Designing a minibinder against GbsR

The target is GbsR, a DNA-binding transcriptional regulator of the MarR family. Its binding site is largely helical, with aromatic and aliphatic side chains among charged ones.

Target sequence: MTADPDELHAYIERFTGVLTDSGFPRMPARVFVALMTSESGRLTAAELADTLQISPAAVSGAVRYLTQFQLVGREREPGSRRDRYRVFDQVWREAMLNRDFVLGRWQNALAEGVHLLGEGSAASARLGESLHFFTFLRRELPALLERYHREREAALDDGAAQLGAVQPSQPGRTNPDS

The starting binder, with three helices and a short tail: SNEEEVEEAEEELRELTRQFGRAMGKSEEETERLVEKGVKGLRRHARNREEALLFIFLFIFFRFLMPFQ

Here is the predicted structure of the unmutated complex.
Amino acid sequence: MTADPDELHAYIERFTGVLTDSGFPRMPARVFVALMTSESGRLTAAELADTLQISPAAVSGAVRYLTQFQLVGREREPGSRRDRYRVFDQVWREAMLNRDFVLGRWQNALAEGVHLLGEGSAASARLGESLHFFTFLRRELPALLERYHREREAALDDGAAQLGAVQPSQPGRTNPDS
Amino acid sequence: SNEEEVEEAEEELRELTRQFGRAMGKSEEETERLVEKGVKGLRRHARNREEALLFIFLFIFFRFLMPFQ
Repeated sequence: MTADPDELHAYIERFTGVLTDSGFPRMPARVFVALMTSESGRLTAAELADTLQISPAAVSGAVRYLTQFQLVGREREPGSRRDRYRVFDQVWREAMLNRDFVLGRWQNALAEGVHLLGEGSAASARLGESLHFFTFLRRELPALLERYHREREAALDDGAAQLGAVQPSQPGRTNPDS
Repeated sequence: SNEEEVEEAEEELRELTRQFGRAMGKSEEETERLVEKGVKGLRRHARNREEALLFIFLFIFFRFLMPFQ
């Protein structure tokens, strides 16, 4: 099934907007979304430049950023001198795992600060609140992603005859009235 | 209401961004600029609490966790 080109273009703009408003650099976000929405899932730099109407240099910078953070892989097409790029399977799980090291450093620094400043001080209390949040993030976000993946796998199995159709609601959750 | 849910999440975004900015050594001025950017994005993209929490996750992830090695 092929998406309406206008609806696809609008979706690409919205998704790019979410990423850039979240802090994802603009050009990498555009390249990332173009890859995620492409039919093949794999595009060369020339195809990206053409699709996004940007220079080859802009594509090069964007893919460098994306590969540095392991959001995108580079593949050599057999019989070609051109590389293809694609978003990794389970990209957000990999991204979160790569960042878990950073979260741990922040926890350690905050815990050290709480200890140094002594219990009972206002500064220690503020650092302690941050420490609790990072501890929560390190526990809950990976757990949420794992639940998402299990639910997705179950939905794909169930949707083998239905092309993986999304299940918008349970029968008991169809209460649309206020 | 959905508006109340988003407003609650907005306060959470403000607090988190200030905490992360302080922990990362950012100036008060730089941190407040990030807060305003986050609130603007949240209001633009989130229509309920679940979408707001997702936006907050992405905002914290990309602004504070992603750029660092």

All structures and binding effects described here come from prediction, not from experiment. Each variant is compared with the parent, the best design up to that point.

1. Q: What follows from changing glutamine 19 to isoleucine, phenylalanine 61 to isoleucine and glutamine 69 to aspartate? A: The variant scores below the parent and cannot be placed reliably. In the parent, Gln19 in helix 1 has no steady partner, the tail's Gln69 only grazes the target, and Phe61 in helix 3 rests against target Ala95 and Arg99. Losing that ring may matter, but the substitutions cannot be separated.

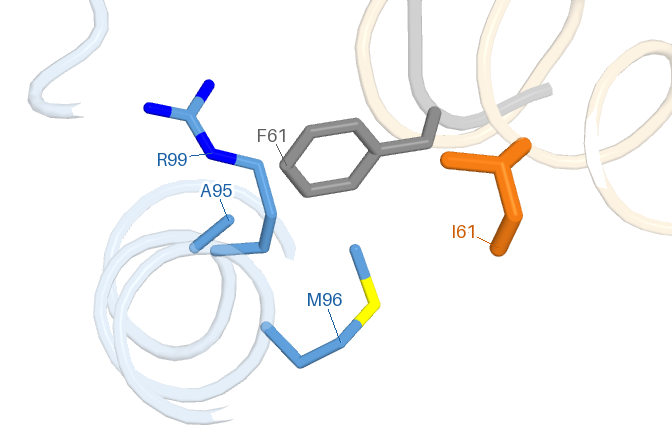
Phenylalanine 61 to isoleucine beside target Ala95, Met96 and Arg99, with the old side chain gray, the new one orange and target residues blue. In every panel, a dashed line is a polar contact in that particular model; the description keeps to bonds found in a majority of the models.

2. Q: What about phenylalanine 55 to leucine, phenylalanine 59 to glycine and phenylalanine 68 to methionine? A: Computed binding goes down sharply, leaving no dependable pose. Phe55 and Phe59 in helix 3 had covered target Ser22, and Phe68 in the tail had met Trp106. Shedding these rings together plausibly uncovers too much surface, and glycine may also loosen the helix.

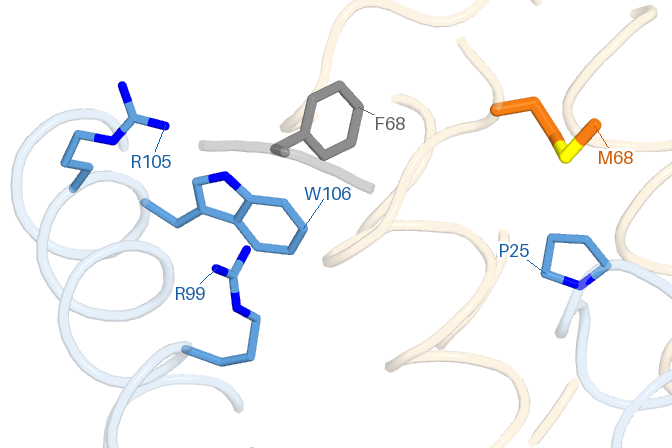
Phenylalanine 68 to methionine, laid onto the parent's pose near target Arg99, Arg105 and Trp106.

3. Q: How do glutamine 19 to leucine, methionine 24 to lysine and arginine 44 to leucine fare? A: The modelled interaction gets weaker, and its geometry becomes uncertain. Neither helix 1 residue has a steady contact in the parent, whereas Arg44 in helix 2 forms a salt bridge with target Asp21. Leucine cannot supply that charge, which is one possible cause.

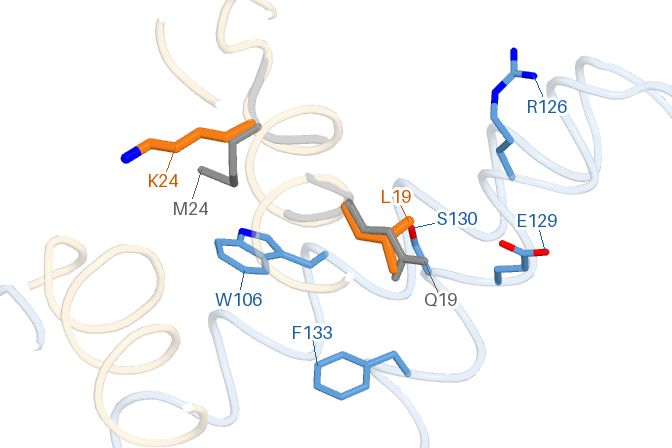
Glutamine 19 to leucine and methionine 24 to lysine, laid onto the parent's pose near target Glu129, Ser130 and Phe133.

4. Q: What does phenylalanine 68 to proline do in the tail? A: It is predicted to diminish binding. Phe68 lies against target Trp106 and hydrogen-bonds to Arg99 through its backbone, while Pro68 keeps neither contact. Binder Pro67 now meets target Phe69, suggesting that proline's rigid ring redirects the tail.

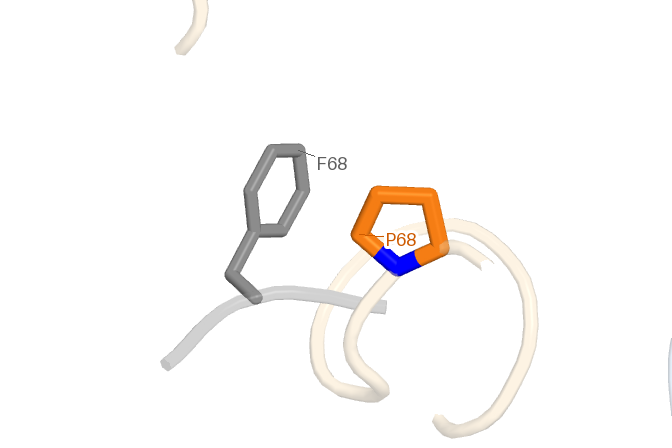
Phenylalanine 68 to proline, with the old binder laid onto the new pose and no target residue near enough to draw.

5. Q: And leucine 58 to methionine, in helix 3? A: The variant scores level with the parent, so leucine stays. Leu58 only brushes target Ser22, while the longer methionine reaches Trp92, and binder Glu50 gains contact with Tyr148. These additions bring no clear predicted benefit.

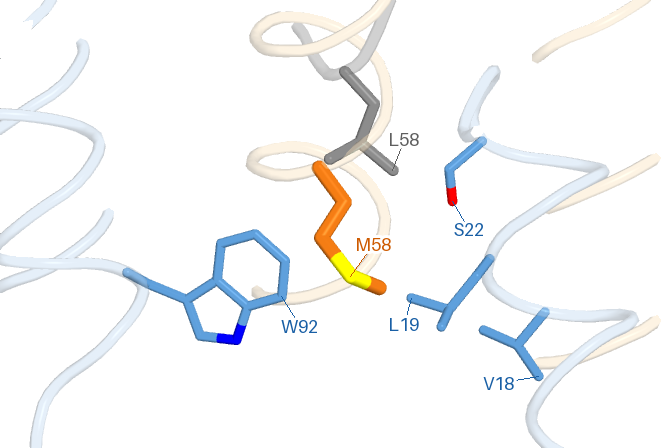
Leucine 58 to methionine among target Val18, Leu19, Ser22 and Trp92.

6. Q: What happens with histidine 45 to lysine, in helix 2? A: The binder is predicted to bind far more weakly, with no trustworthy placement. His45 sits against target Gly17, Val18 and Asp21, and hydrogen-bonds to Asp21. Lysine could in principle pair with that aspartate, so the compact ring's fit probably matters more than positive charge.

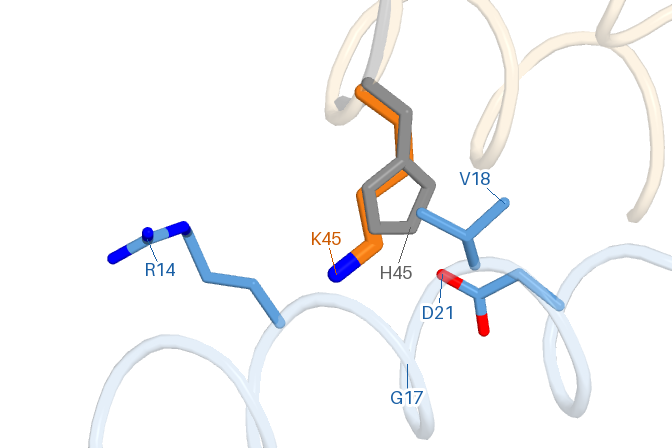
Histidine 45 to lysine, laid onto the parent's pose beside target Gly17, Val18 and Asp21.

7. Q: Suppose leucine 58 to methionine joins arginine 63 to glutamine and methionine 66 to glycine? A: This variant scores far below the parent, and its pose is unresolved. Arg63 in helix 3 had touched target Gly23, and Met66 in the tail had touched Phe69. Since Met58 alone is neutral, suspicion falls on the other two substitutions, both of which shorten a contacting side chain.

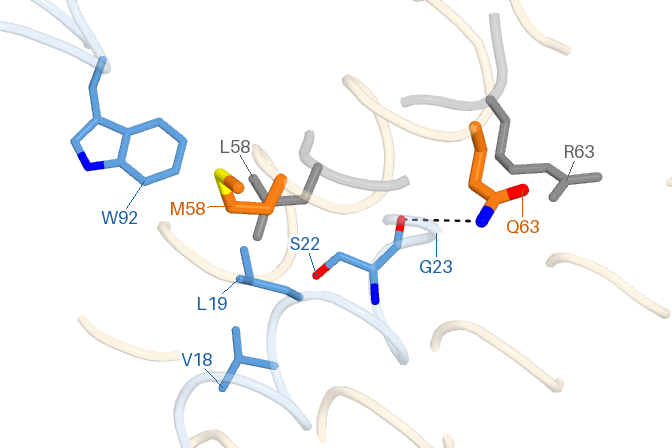
Leucine 58 to methionine and arginine 63 to glutamine near target Ser22, Gly23 and Trp92.

8. Q: How does phenylalanine 61 to tryptophan compare? A: Computed binding goes down, and no convincing pose emerges. The larger ring may not fit where phenylalanine meets target Ala95 and Arg99. With the isoleucine of variant 1 also in mind, this spot seems particular about shape.

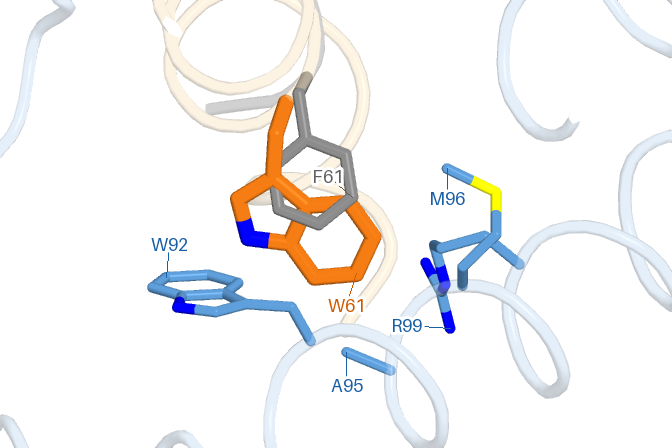
Phenylalanine 61 to tryptophan beside target Trp92, Ala95, Met96 and Arg99.

9. Q: What comes of phenylalanine 20 to glycine, in helix 1? A: It is predicted to boost binding greatly, and this variant becomes the parent. Phe20 had leaned on target Phe133 and Leu137, whereas glycine hardly reaches Phe133. Its neighbours, however, now engage: Gln19 meets Phe133, Ala23 makes a backbone hydrogen bond to Ser130, and Met24 meets Phe134. The bulky ring apparently propped helix 1 away from the target, so even a residue that makes contacts can be an obstacle.

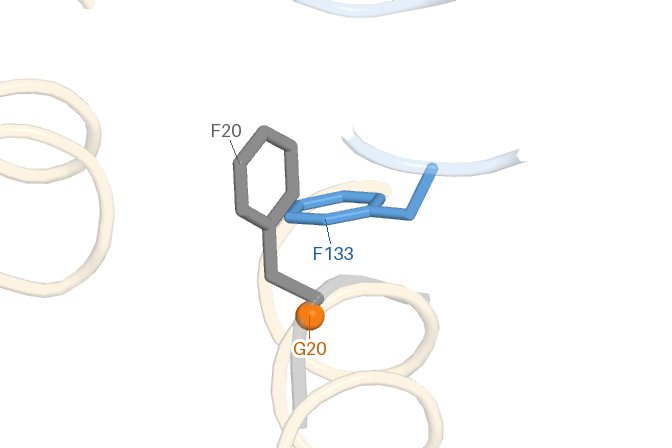
Phenylalanine 20 to glycine beside target Phe133, with the old binder laid onto the new pose.

10. Q: What of glutamine 19 to alanine, leucine 65 to phenylalanine and phenylalanine 68 to proline? A: The modelled interaction gets much weaker. Ala19 nearly loses target Phe133. At the end of helix 3, Phe65 gains Arg99 but gives up Met96 and Phe134, and binder Phe57 loses Leu141. Pro68 abandons Arg99, Leu103, Trp106 and Phe134 as the tail shifts toward target Tyr65 and Phe69. Proline probably contributes, given variant 4, though its share is unknown.

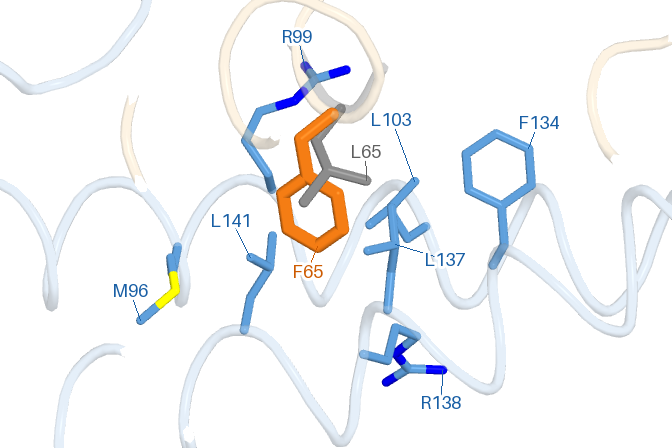
Leucine 65 to phenylalanine among target Met96, Arg99, Leu103, Phe134, Leu137 and Leu141.

11. Q: Does methionine 66 to isoleucine matter in the tail? A: Computed binding is essentially unchanged, and methionine stays. The shorter, branched isoleucine keeps target Phe69 but loses Tyr65, while binder Glu50 gains Glu151 and Leu65 gains Arg99. Either hydrophobic side chain seems adequate here.

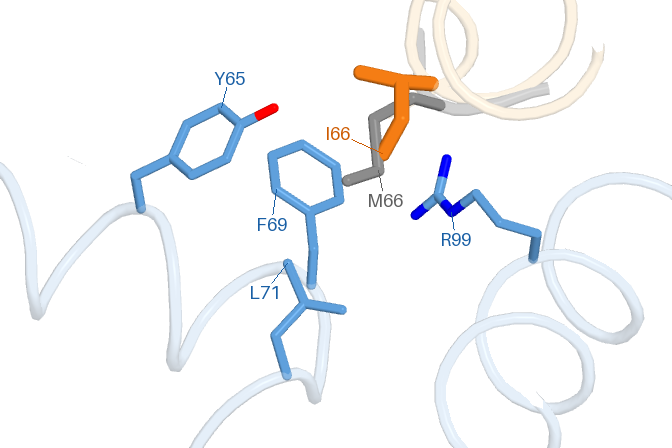
Methionine 66 to isoleucine near target Tyr65, Phe69 and Leu71.

12. Q: And arginine 47 to glutamine, in the loop before helix 3? A: The variant scores about the same and is not kept. Arg47 lies near the like charge of target Arg14, while neutral glutamine has no lasting partner. That repulsion evidently costs little, perhaps because water screens it.

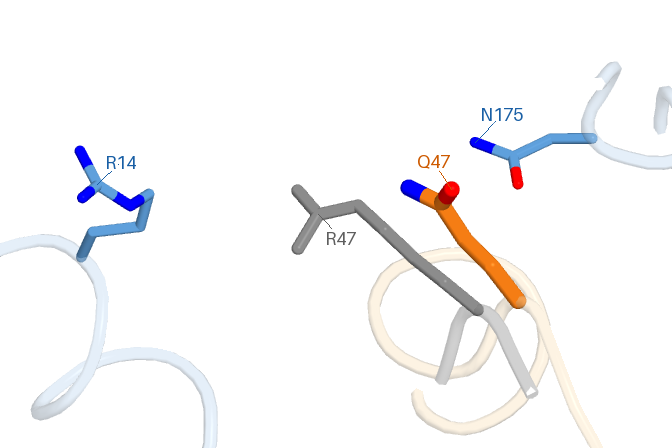
Arginine 47 to glutamine near target Arg14 and Asn175.

13. Q: What is the effect of phenylalanine 68 to leucine? A: The variant is predicted to bind more tightly and becomes the parent. Leucine retains target Leu103, Trp106 and Phe134, along with the backbone hydrogen bond to Arg99. Binder Leu65 adds its own backbone bond to Arg99, and Glu50 touches Glu151. A smaller hydrophobic side chain may let the tail settle more comfortably.

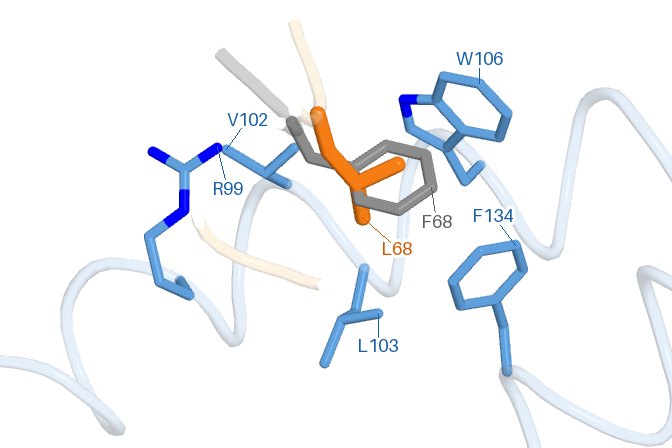
Phenylalanine 68 to leucine among target Arg99, Leu103, Trp106 and Phe134.

14. Q: How about alanine 23 to valine, glutamate 50 to arginine and arginine 63 to asparagine? A: Computed binding drops steeply. In helix 3, Arg50 still meets target Tyr148, Glu151 and Arg152, and Asn63 preserves the hydrogen bond to Ser22's backbone. Val23 keeps Phe133 but loses the bond to Ser130. Binder Arg22 also loses its salt bridge with Glu129, and Ile60 loses Leu137. Valine's bulk may push helix 1 outward, although no variant tests it alone.

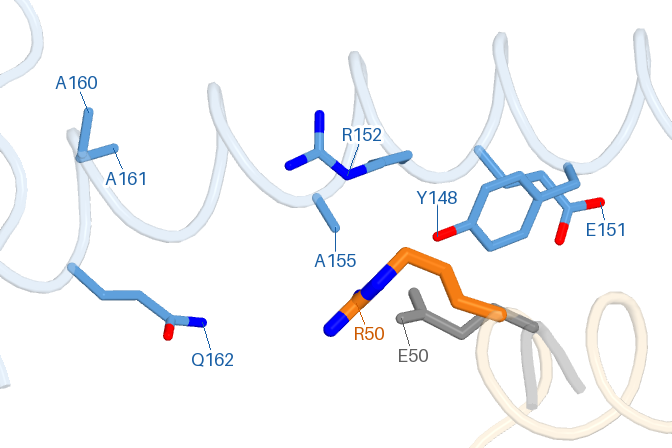
Glutamate 50 to arginine beside target Tyr148, Glu151 and Arg152.

15. Q: What results from arginine 44 to lysine, leucine 54 to phenylalanine and isoleucine 56 to leucine? A: The modelled interaction gets stronger, and all three are carried forward. Lys44 preserves the salt bridge with target Asp21. In helix 3, Leu56 keeps Leu144, while Phe54 holds Tyr148 and adds Trp92. Binder Glu50 loses Glu151. A ring spanning two aromatic residues is an attractive explanation, but the credit belongs to the set.

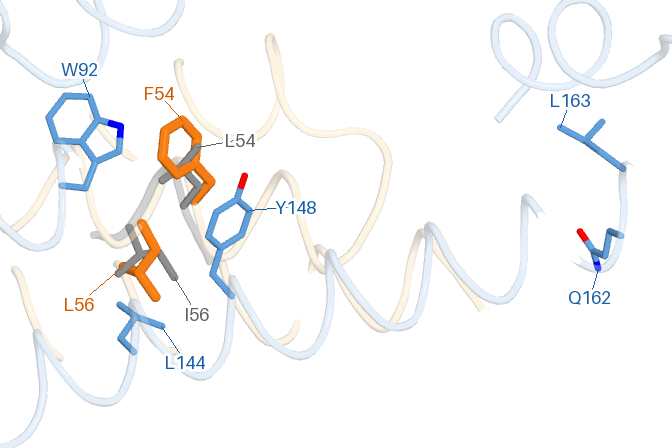
Leucine 54 to phenylalanine and isoleucine 56 to leucine near target Trp92, Leu144 and Tyr148.

Variant 15 is the best design overall, carrying Gly20, Lys44, Phe54, Leu56 and Leu68. It scores far above the start, with a confidently predicted interface.

Final sequence: SNEEEVEEAEEELRELTRQGGRAMGKSEEETERLVEKGVKGLRKHARNREEALFFLFLFIFFRFLMPLQ

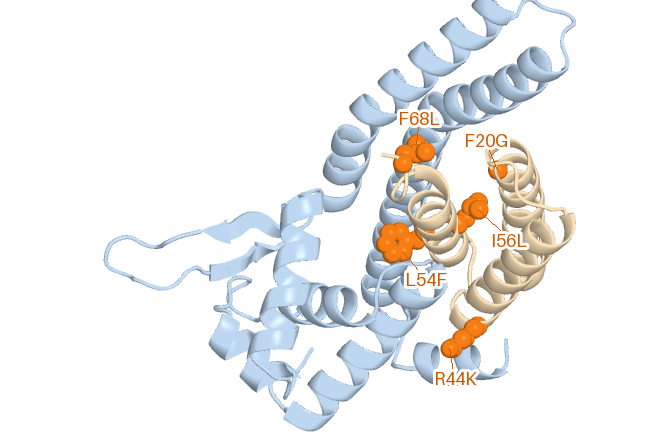
The final complex, with the target pale blue, the binder pale orange and side chains that differ from the start as orange spheres.

What does this target want? The predictions favor a hydrophobic helix 3, with binder Phe54, Phe57 and Phe62 around target Trp92, Phe55 and Phe59 over Ser22, and Phe61 against Ala95 and Arg99. Leucines at binder positions 65 and 68 suit the surface around target Leu103, with their backbones bonding to Arg99. Beside target Asp21, the favored pairing is histidine at binder position 45 and a positive side chain at 44. Helix 1 does best with little bulk facing target Phe133: glycine at 20 and, less certainly, alanine at 23.

The predictions argue against phenylalanine at binder position 20, lysine at 45, tryptophan at 61, proline at 68, and removing several interface rings at once.